An arginine on a strand of the target, a DUF501 domain-containing protein from Halanaerobium, offers a binder both backbone to hydrogen-bond with and a long side chain to lean on. The binder here is a 67-residue helical miniprotein.

Target sequence: MNDKKIIELQLDRKINNFLETAVRCPFSFPAVITVNPFINKIAAPTIYWLSCPYLTYQVDRLEAESDLISKLGKKLQGNINFKNKMDKTHSKYAKNRLELLSNEQKSKAKNISEDLYKTLTESGVGGIRDKKGIKCLHTHLADFLVDHFNPVGKIVFNKINWPKKCNICQERVDGFESSCN

Starting binder: QRTLDEHVAFFKEHSPIAYRALKAAGPDDISVEELRERLSVHPDFFEDLLRDPEKLREFFREVRASR

The two are predicted to dock like this:
């Protein structure tokens, strides 16, 4: 089964924006995917999606059961080294997004609106433009898993980690293949 | 225990964006600490390398030389 179909089983929906598998889990299933930030005249600033169902569930629990987002927001305001690393993280993310866009896409986005173009060219992780807060831990974790620079993602990954054993994705693949016979 | 070739193959398959970045880098562009951090996404698979700076340097040389 190809990665796109596995990812659709992981996300429980069809996707039209898949570009590549950016990270695999220890069991060789997709865990982070690179997605097209500009499709059908719509700008979506997020380029790395967390597709691993285990990590997604663990991040959901972390957000619901802790005050980590609030604590990270306070750390961002009160720790210059952390703020400087997050500023670089946002700039790197915006640069990586630009490299996914063709010149035709950039021109089309600019012709649609200045605000849409700024979303594609200037927004950071989670679509942040003002860089004062932390939005989505899933997006920060996905960004960290790609290149190990994102300090919020590092904190999240240190709290969660990969499972020692996992059969979630294999069971979804097996269930789909059985239903097709 | 895993061979150097198995480490490189796993990294290429499991972290292809990081693999391409290391392959394109100059020999002095990536510190041992940065190598350790990139491999720490899969710490169980790379545990022998993560303990040994010289093995990390050898891994990096092999990634740069790989096709």
């Amino acid at each position: 089964m190809n990665d796109k179909k596995i990812i659709e089983l992981q996300l429980d929906r069809k996707i039209n924006n898949f570009l590549e598998t950016a990270v695999r889990c220890p069991f060789s299933f997709p865990a982070v995917i690179t997605v097209n930030p500009f499709i059908n005249k719509i700008a979506a600033p997020t380029i790395y999606w967390l597709s691993c169902p285990y990590l997604t569930y663990q991040v959901d629990r972390l957000e619901a059961e802790s005050d980590l987002i609030s604590k990270l927001g306070k750390k961002l305001q009160g720790n210059i080294n952390f703020k400087n690393k997050m500023d670089k993280t946002h700039s790197k993310y915006a640069k990586n997004r630009l490299e996914l866009l063709s010149n035709e896409q950039k021109s089309k986005a600019k012709n649609i609106s200045e605000d849409l173009y700024k979303t594609l060219t200037e927004s950071g992780v989670g679509g942040i433009r003002d860089k004062k807060g932390i939005k989505c831990l899933h997006t920060h974790l996905a960004d960290f898993l790609v290149d190990h620079f994102n300090p919020v993602g590092k904190i999240v990954f240190n709290k969660i980690n990969w499972p020692k054993k996992c059969n979630i994705c294999q069971e979804r693949v097996d269930g789909f293949e059985s239903s097709c016979n | 225990q895993r061979t150097l070739d198995e480490h490189v193959a796993f990294f290429k398959e499991h972290s292809p964006i990081a693999y391409r970045a290391l392959k394109a880098a100059g020999p002095d562009d990536i510190s041992v600490e940065e190598l350790r951090e990139r491999l720490s996404v899969h710490p169980d698979f790379f545990e022998d390398l993560l303990r040994d700076p010289e093995k990390l340097r050898e891994f990096f040389r092999e990634v740069r030389a790989s096709r």

All structures and effects come from comparing predicted interfaces, and none is measured.

Initially, binder Glu13, His14 and His42 hydrogen-bond to that arginine, Arg24. The binder's second helix lies across target Glu20, Ala22 and Val146, while its third meets Leu145, His148, Lys154 and Trp162. Every swap is in the binder and is made on the working design, the best so far. Swaps are dropped unless they improve on it.

## Design 1

What does p.Ala18Met/p.Val41Met do in the second and third helices?

The modelled interface deteriorates sharply, and no reliable binding arrangement emerges. Ala18 ordinarily grazes target Val146, while Val41 rests against target Leu145 and His148. Either long methionine may be hard to accommodate.

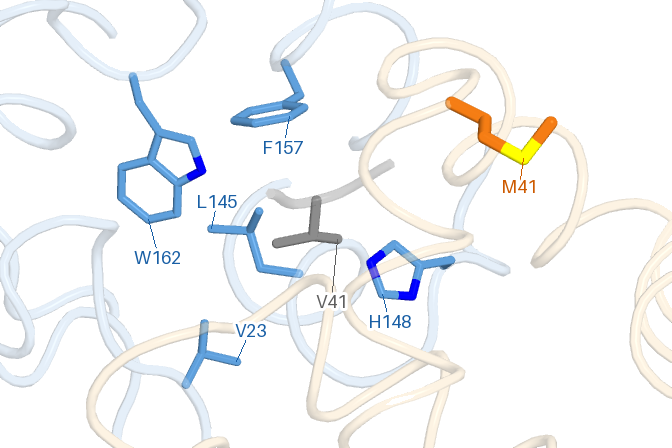
The p.Val41Met swap on the earlier pose, near target Leu145, His148 and Trp162, with the old side chain gray, the new orange and target residues blue. These views use one predicted model apiece and draw its polar contacts as dashes; only those that persist from model to model count as bonds in the text.

## Design 2

How does p.Glu13Trp/p.His42Asp fare?

It is expected to reduce affinity greatly, and its placement is uncertain. Both original residues hydrogen-bond to target Arg24, and loop residue His42 also lies against target Pro26. Aspartate may be a poor substitute for that ring, though tryptophan's bulk could also matter.

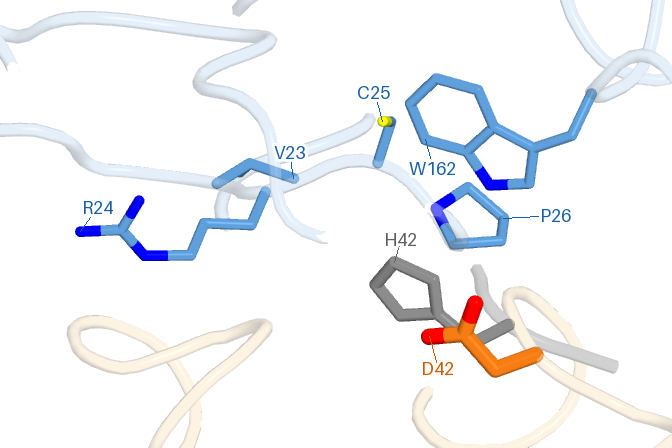
The p.His42Asp swap beside target Arg24, Cys25 and Pro26.

## Design 3

What follows from p.Ile17Lys/p.Arg20Lys in the second helix?

The modelled interface deteriorates badly. Lys17 keeps target Val146 but trades Ala22 for Tyr48, and Lys20 loses the salt bridge to target Glu20, so positive charge alone seems insufficient. Binder His14 stops packing against target Ser28, while binder Asp44 gains a salt bridge to target Lys164.

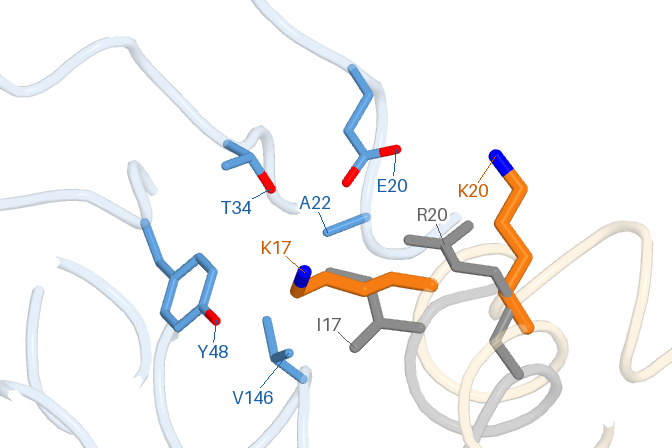
The p.Ile17Lys/p.Arg20Lys swaps among target Glu20, Ala22, Tyr48 and Val146.

## Design 4

What happens with p.Phe10Tyr/p.Glu13Tyr in the first helix?

The modelled interface improves, making this the working design. Tyr13 keeps the backbone hydrogen bond to target Arg24 and adds packing against it, plausibly because aromatic rings suit arginine's flat, charged end. Tyr10 brushes target Pro26, where phenylalanine had no lasting contact, and binder Ile17 now also reaches target Glu20. Neither swap can take sole credit.

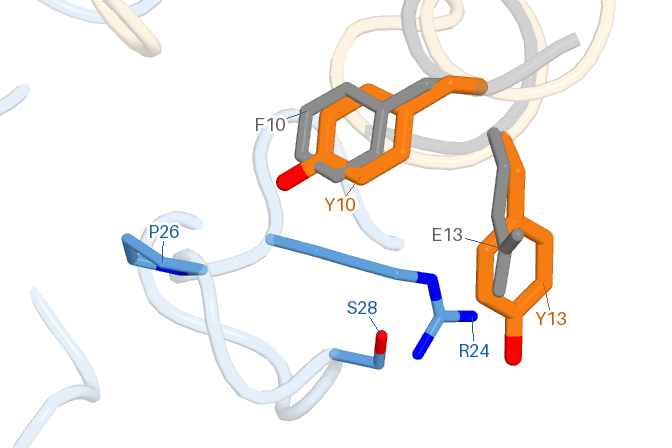
The p.Phe10Tyr/p.Glu13Tyr swaps near target Arg24, Pro26 and Ser28.

## Design 5

How does the binder respond to p.Pro16Ser/p.Val41Ala?

A large reduction in affinity is expected, with no dependable fit. Pro16, in the second helix, normally sits against target Ala22, and Val41 against target Leu145 and His148. Both swaps remove nonpolar surface, which may leave those patches poorly covered.

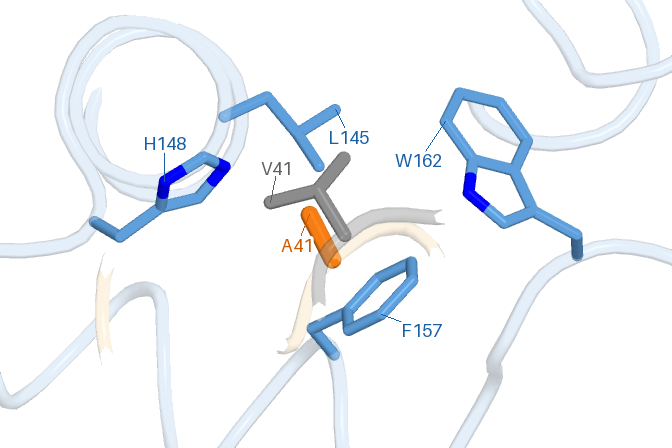
The p.Val41Ala swap near target Leu145, His148 and Trp162.

## Design 6

What is the effect of p.Tyr10His/p.Tyr13Phe?

The modelled interface deteriorates. Phe13 preserves both the backbone bond and the packing with target Arg24, while His10 loses the light touch on target Pro26. Binder His42 gains contact with target Cys25. These small changes do not reveal which swap is responsible.

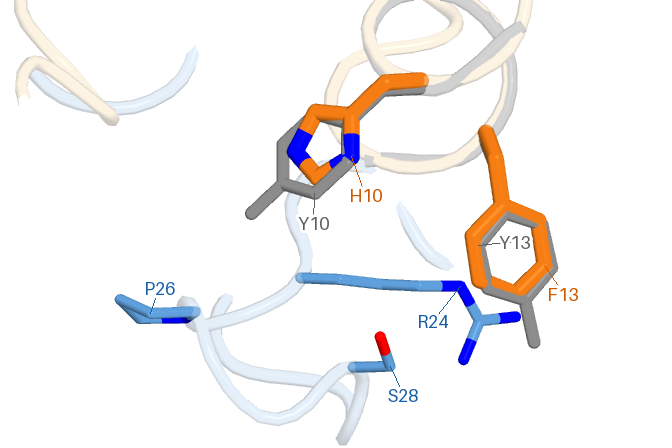
The p.Tyr10His/p.Tyr13Phe swaps near target Arg24, Pro26 and Ser28.

## Design 7

Where does p.Ile17Asn/p.Val41Gln lead?

The modelled interface deteriorates severely, leaving the binder's position unresolved. Ile17 otherwise nestles among target Glu20, Ala22 and Val146, and Val41 meets target Leu145. Polar amides probably suit these largely nonpolar contacts poorly, since burying them costs hydrogen bonds to water.

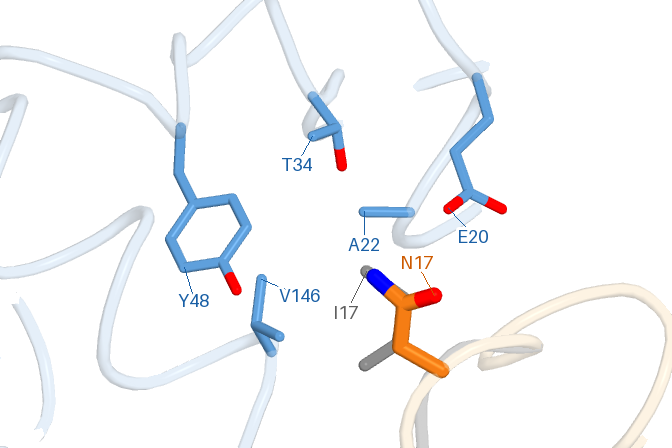
The p.Ile17Asn swap on the earlier pose, near target Glu20, Ala22 and Val146.

## Design 8

What comes of p.Ser15Lys/p.Arg20Met?

Affinity is expected to fall steeply, and no convincing complex forms. Loop residue Ser15 only skims target Ala22, whereas Arg20 pairs with target Glu20. Uncharged methionine cannot form that salt bridge, a plausible cause, although lysine may contribute.

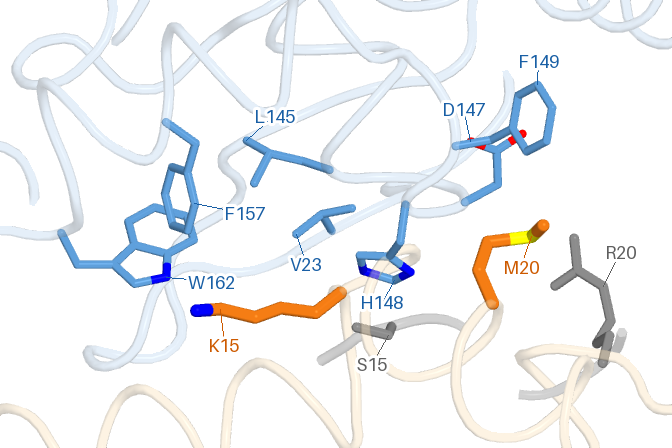
The p.Ser15Lys/p.Arg20Met swaps on the earlier pose, with target Leu145, His148 and Trp162 among the residues drawn.

## Design 9

What does the model make of p.Tyr10Gly/p.Arg38Ala?

The modelled interface deteriorates markedly. Gly10 gives up the slight contact with target Pro26, while Ala38, in the third helix, still packs against target His148. The contacts hardly explain so large a loss; glycine's flexibility may weaken the first helix.

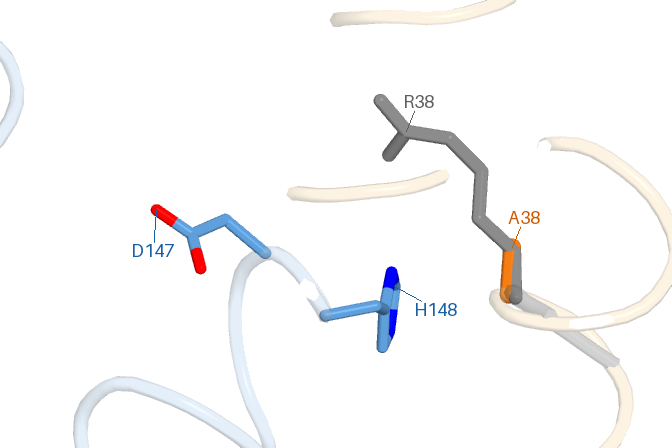
The p.Arg38Ala swap beside target Asp147 and His148.

## Design 10

How does p.His14Asp/p.Arg20Lys compare with the working design?

It is expected to reduce affinity substantially, and the docking is unreliable. His14, in the first helix, normally pairs backbone to backbone with target Arg24, packs against it and Ser28, and hydrogen-bonds to Ser28. Aspartate may miss the ring's fit, and Lys20 already lacked the bridge to target Glu20 in design 3.

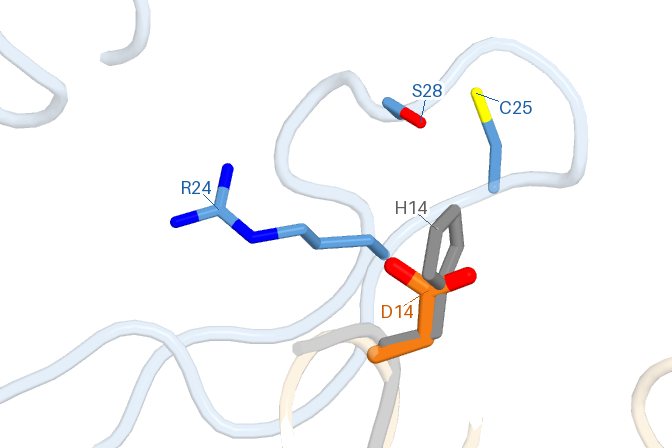
The p.His14Asp swap near target Arg24, Cys25 and Ser28.

## Design 11

What results from p.Pro16Tyr/p.Arg38Asn?

The modelled interface deteriorates heavily, with no trustworthy placement. Tyrosine may be too large for proline's spot on target Ala22, and asparagine may not reproduce arginine's packing against target His148.

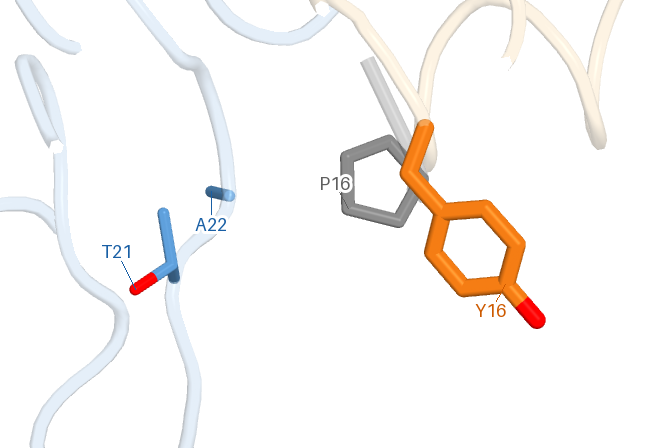
The p.Pro16Tyr swap beside target Thr21 and Ala22.

## Design 12

How does the third helix take p.Arg38Met/p.Val41Leu?

Affinity is expected to drop greatly, and the binder's location is left in doubt. Both original residues lie against target His148. Leucine is nonpolar like valine but longer, so shape may matter here, though losing arginine's charge is another explanation.

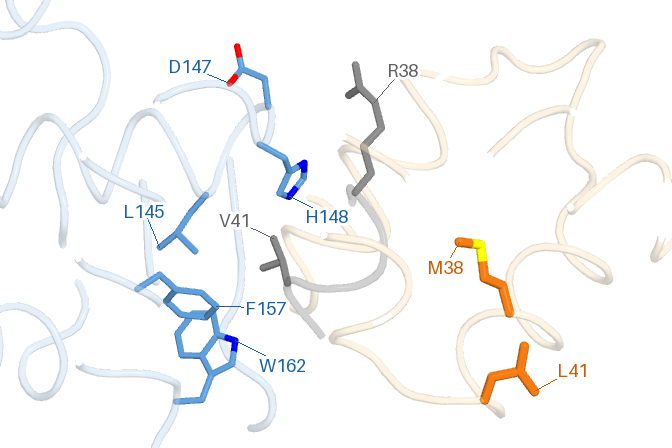
The p.Arg38Met/p.Val41Leu swaps on the earlier pose, near target Leu145, His148 and Trp162.

## Design 13

What changes with p.His14Arg/p.Glu37His?

The modelled interface deteriorates drastically, and no arrangement is convincing. A long, positive side chain replaces His14 beside target Arg24, risking repulsion and a poorer fit at Ser28. Glu37, in the third helix, only brushes target His148 and Lys154 in the working design, but histidine removes its complementary charge.

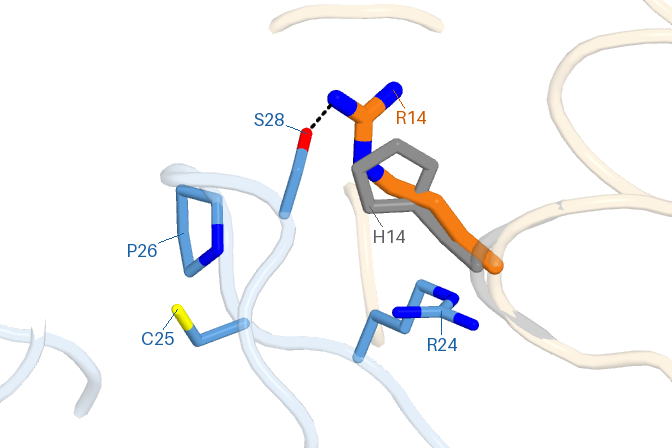
The p.His14Arg swap near target Arg24, Pro26 and Ser28.

## Design 14

What does p.Ser15Gln/p.Glu34Asp bring?

It is expected to enhance affinity and becomes the working design. Gln15 skims target Ala22 just as serine does, and Asp34, in the third helix, lightly meets target His148, where glutamate had no lasting contact. Binder Glu37 now packs against His148 and forms a salt bridge with target Lys154, while Val41 packs less closely. The helix may be seated better, but neither swap's role is isolated.

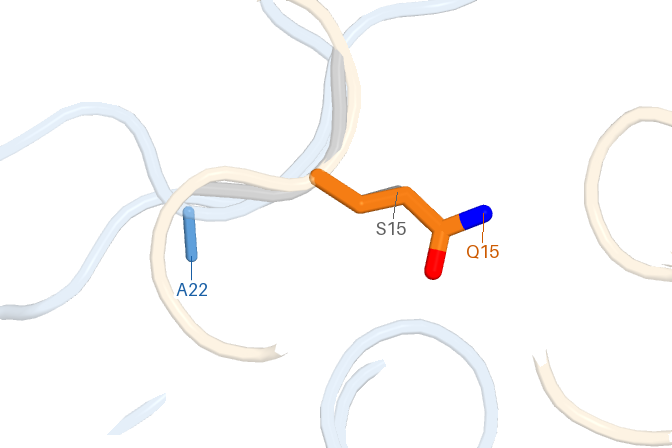
The p.Ser15Gln swap beside target Ala22.

## Design 15

How does p.Glu37Met/p.Val41Ser turn out?

The modelled interface deteriorates by a wide margin. Met37 still lies against target His148 but forfeits the salt bridge to Lys154. Ser41 keeps the backbone hydrogen bond to target Trp162 and adds a hydrogen bond to His148, apparently too little to offset the lost charge or nonpolar bulk.

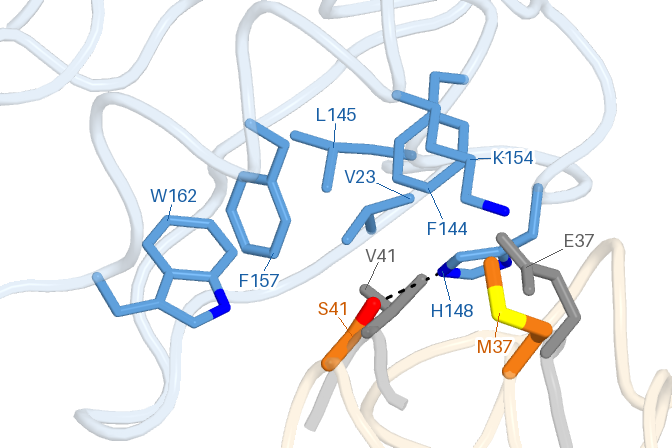
The p.Glu37Met/p.Val41Ser swaps near target His148, Lys154 and Trp162.

## Design 16

What does p.Ala18Leu/p.Arg20Leu do in the second helix?

It is expected to reduce affinity sharply, and no credible complex appears. Leu20 cannot pair with target Glu20, and Leu18 may crowd the place where alanine grazes target Val146.

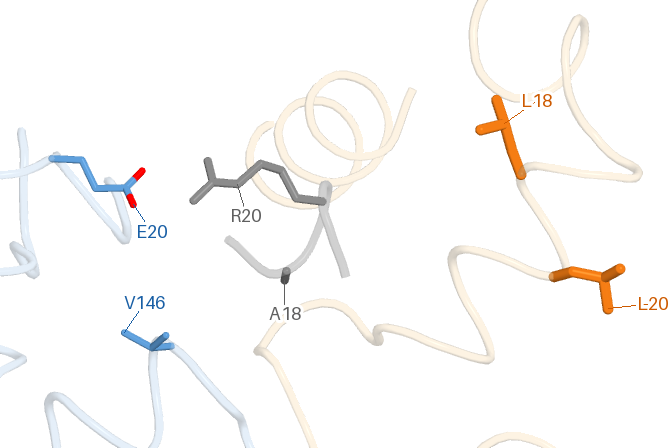
The p.Ala18Leu/p.Arg20Leu swaps on the earlier pose, near target Glu20 and Val146.

## Design 17

What happens under p.Tyr10Phe/p.Ala18Leu?

The modelled interface deteriorates greatly, and the binder shifts. Phe10 brushes target Thr56 and Asp60 instead of Pro26, and Leu18 has no lasting contact. Binder Ile17 lets go of target Glu20, and Arg38 no longer packs against target His148. Since the starting design accommodates Phe10, leucine is the likelier, though unproven, cause.

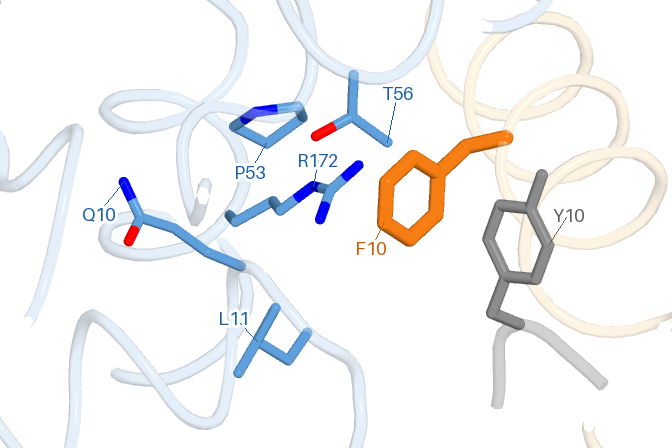
The p.Tyr10Phe swap, with the old binder laid onto the new pose, near target Leu11, Pro53 and Thr56.

## What the target wants

The best overall is design 14, carrying p.Phe10Tyr/p.Glu13Tyr/p.Ser15Gln/p.Glu34Asp. Its interface is confidently modelled, and it is expected to bind far better than the start.

Final binder: QRTLDEHVAYFKYHQPIAYRALKAAGPDDISVEDLRERLSVHPDFFEDLLRDPEKLREFFREVRASR

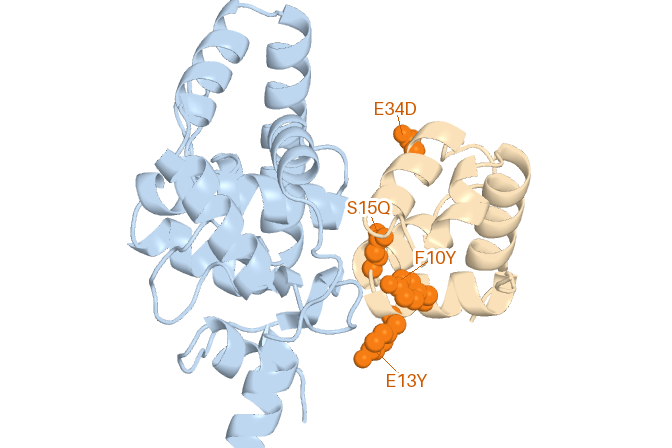
The final complex, with the target pale blue, the binder pale orange and side chains that differ from the start as orange spheres.

The predictions favor rings around target Arg24, Pro26 and Ser28: tyrosines at binder positions 10 and 13, and histidines at 14 and 42. They favor nonpolar Pro16 against target Ala22, Ile17 against Ala22 and Val146, and a small Ala18. Binder Arg20 and Glu37 supply opposite charges to target Glu20 and Lys154. Binder Arg38 packs against and hydrogen-bonds to target His148, while compact Val41 bonds through its backbone to target Trp162. Gln15 and Asp34 are favored together at the margins.

The predictions argue against charged side chains at binder position 14, polar ones at 17, bulk at 18, losing the charge at 37, and replacing Arg20 or Val41 even with close relatives. Because swaps always come in pairs, each preference remains an inference.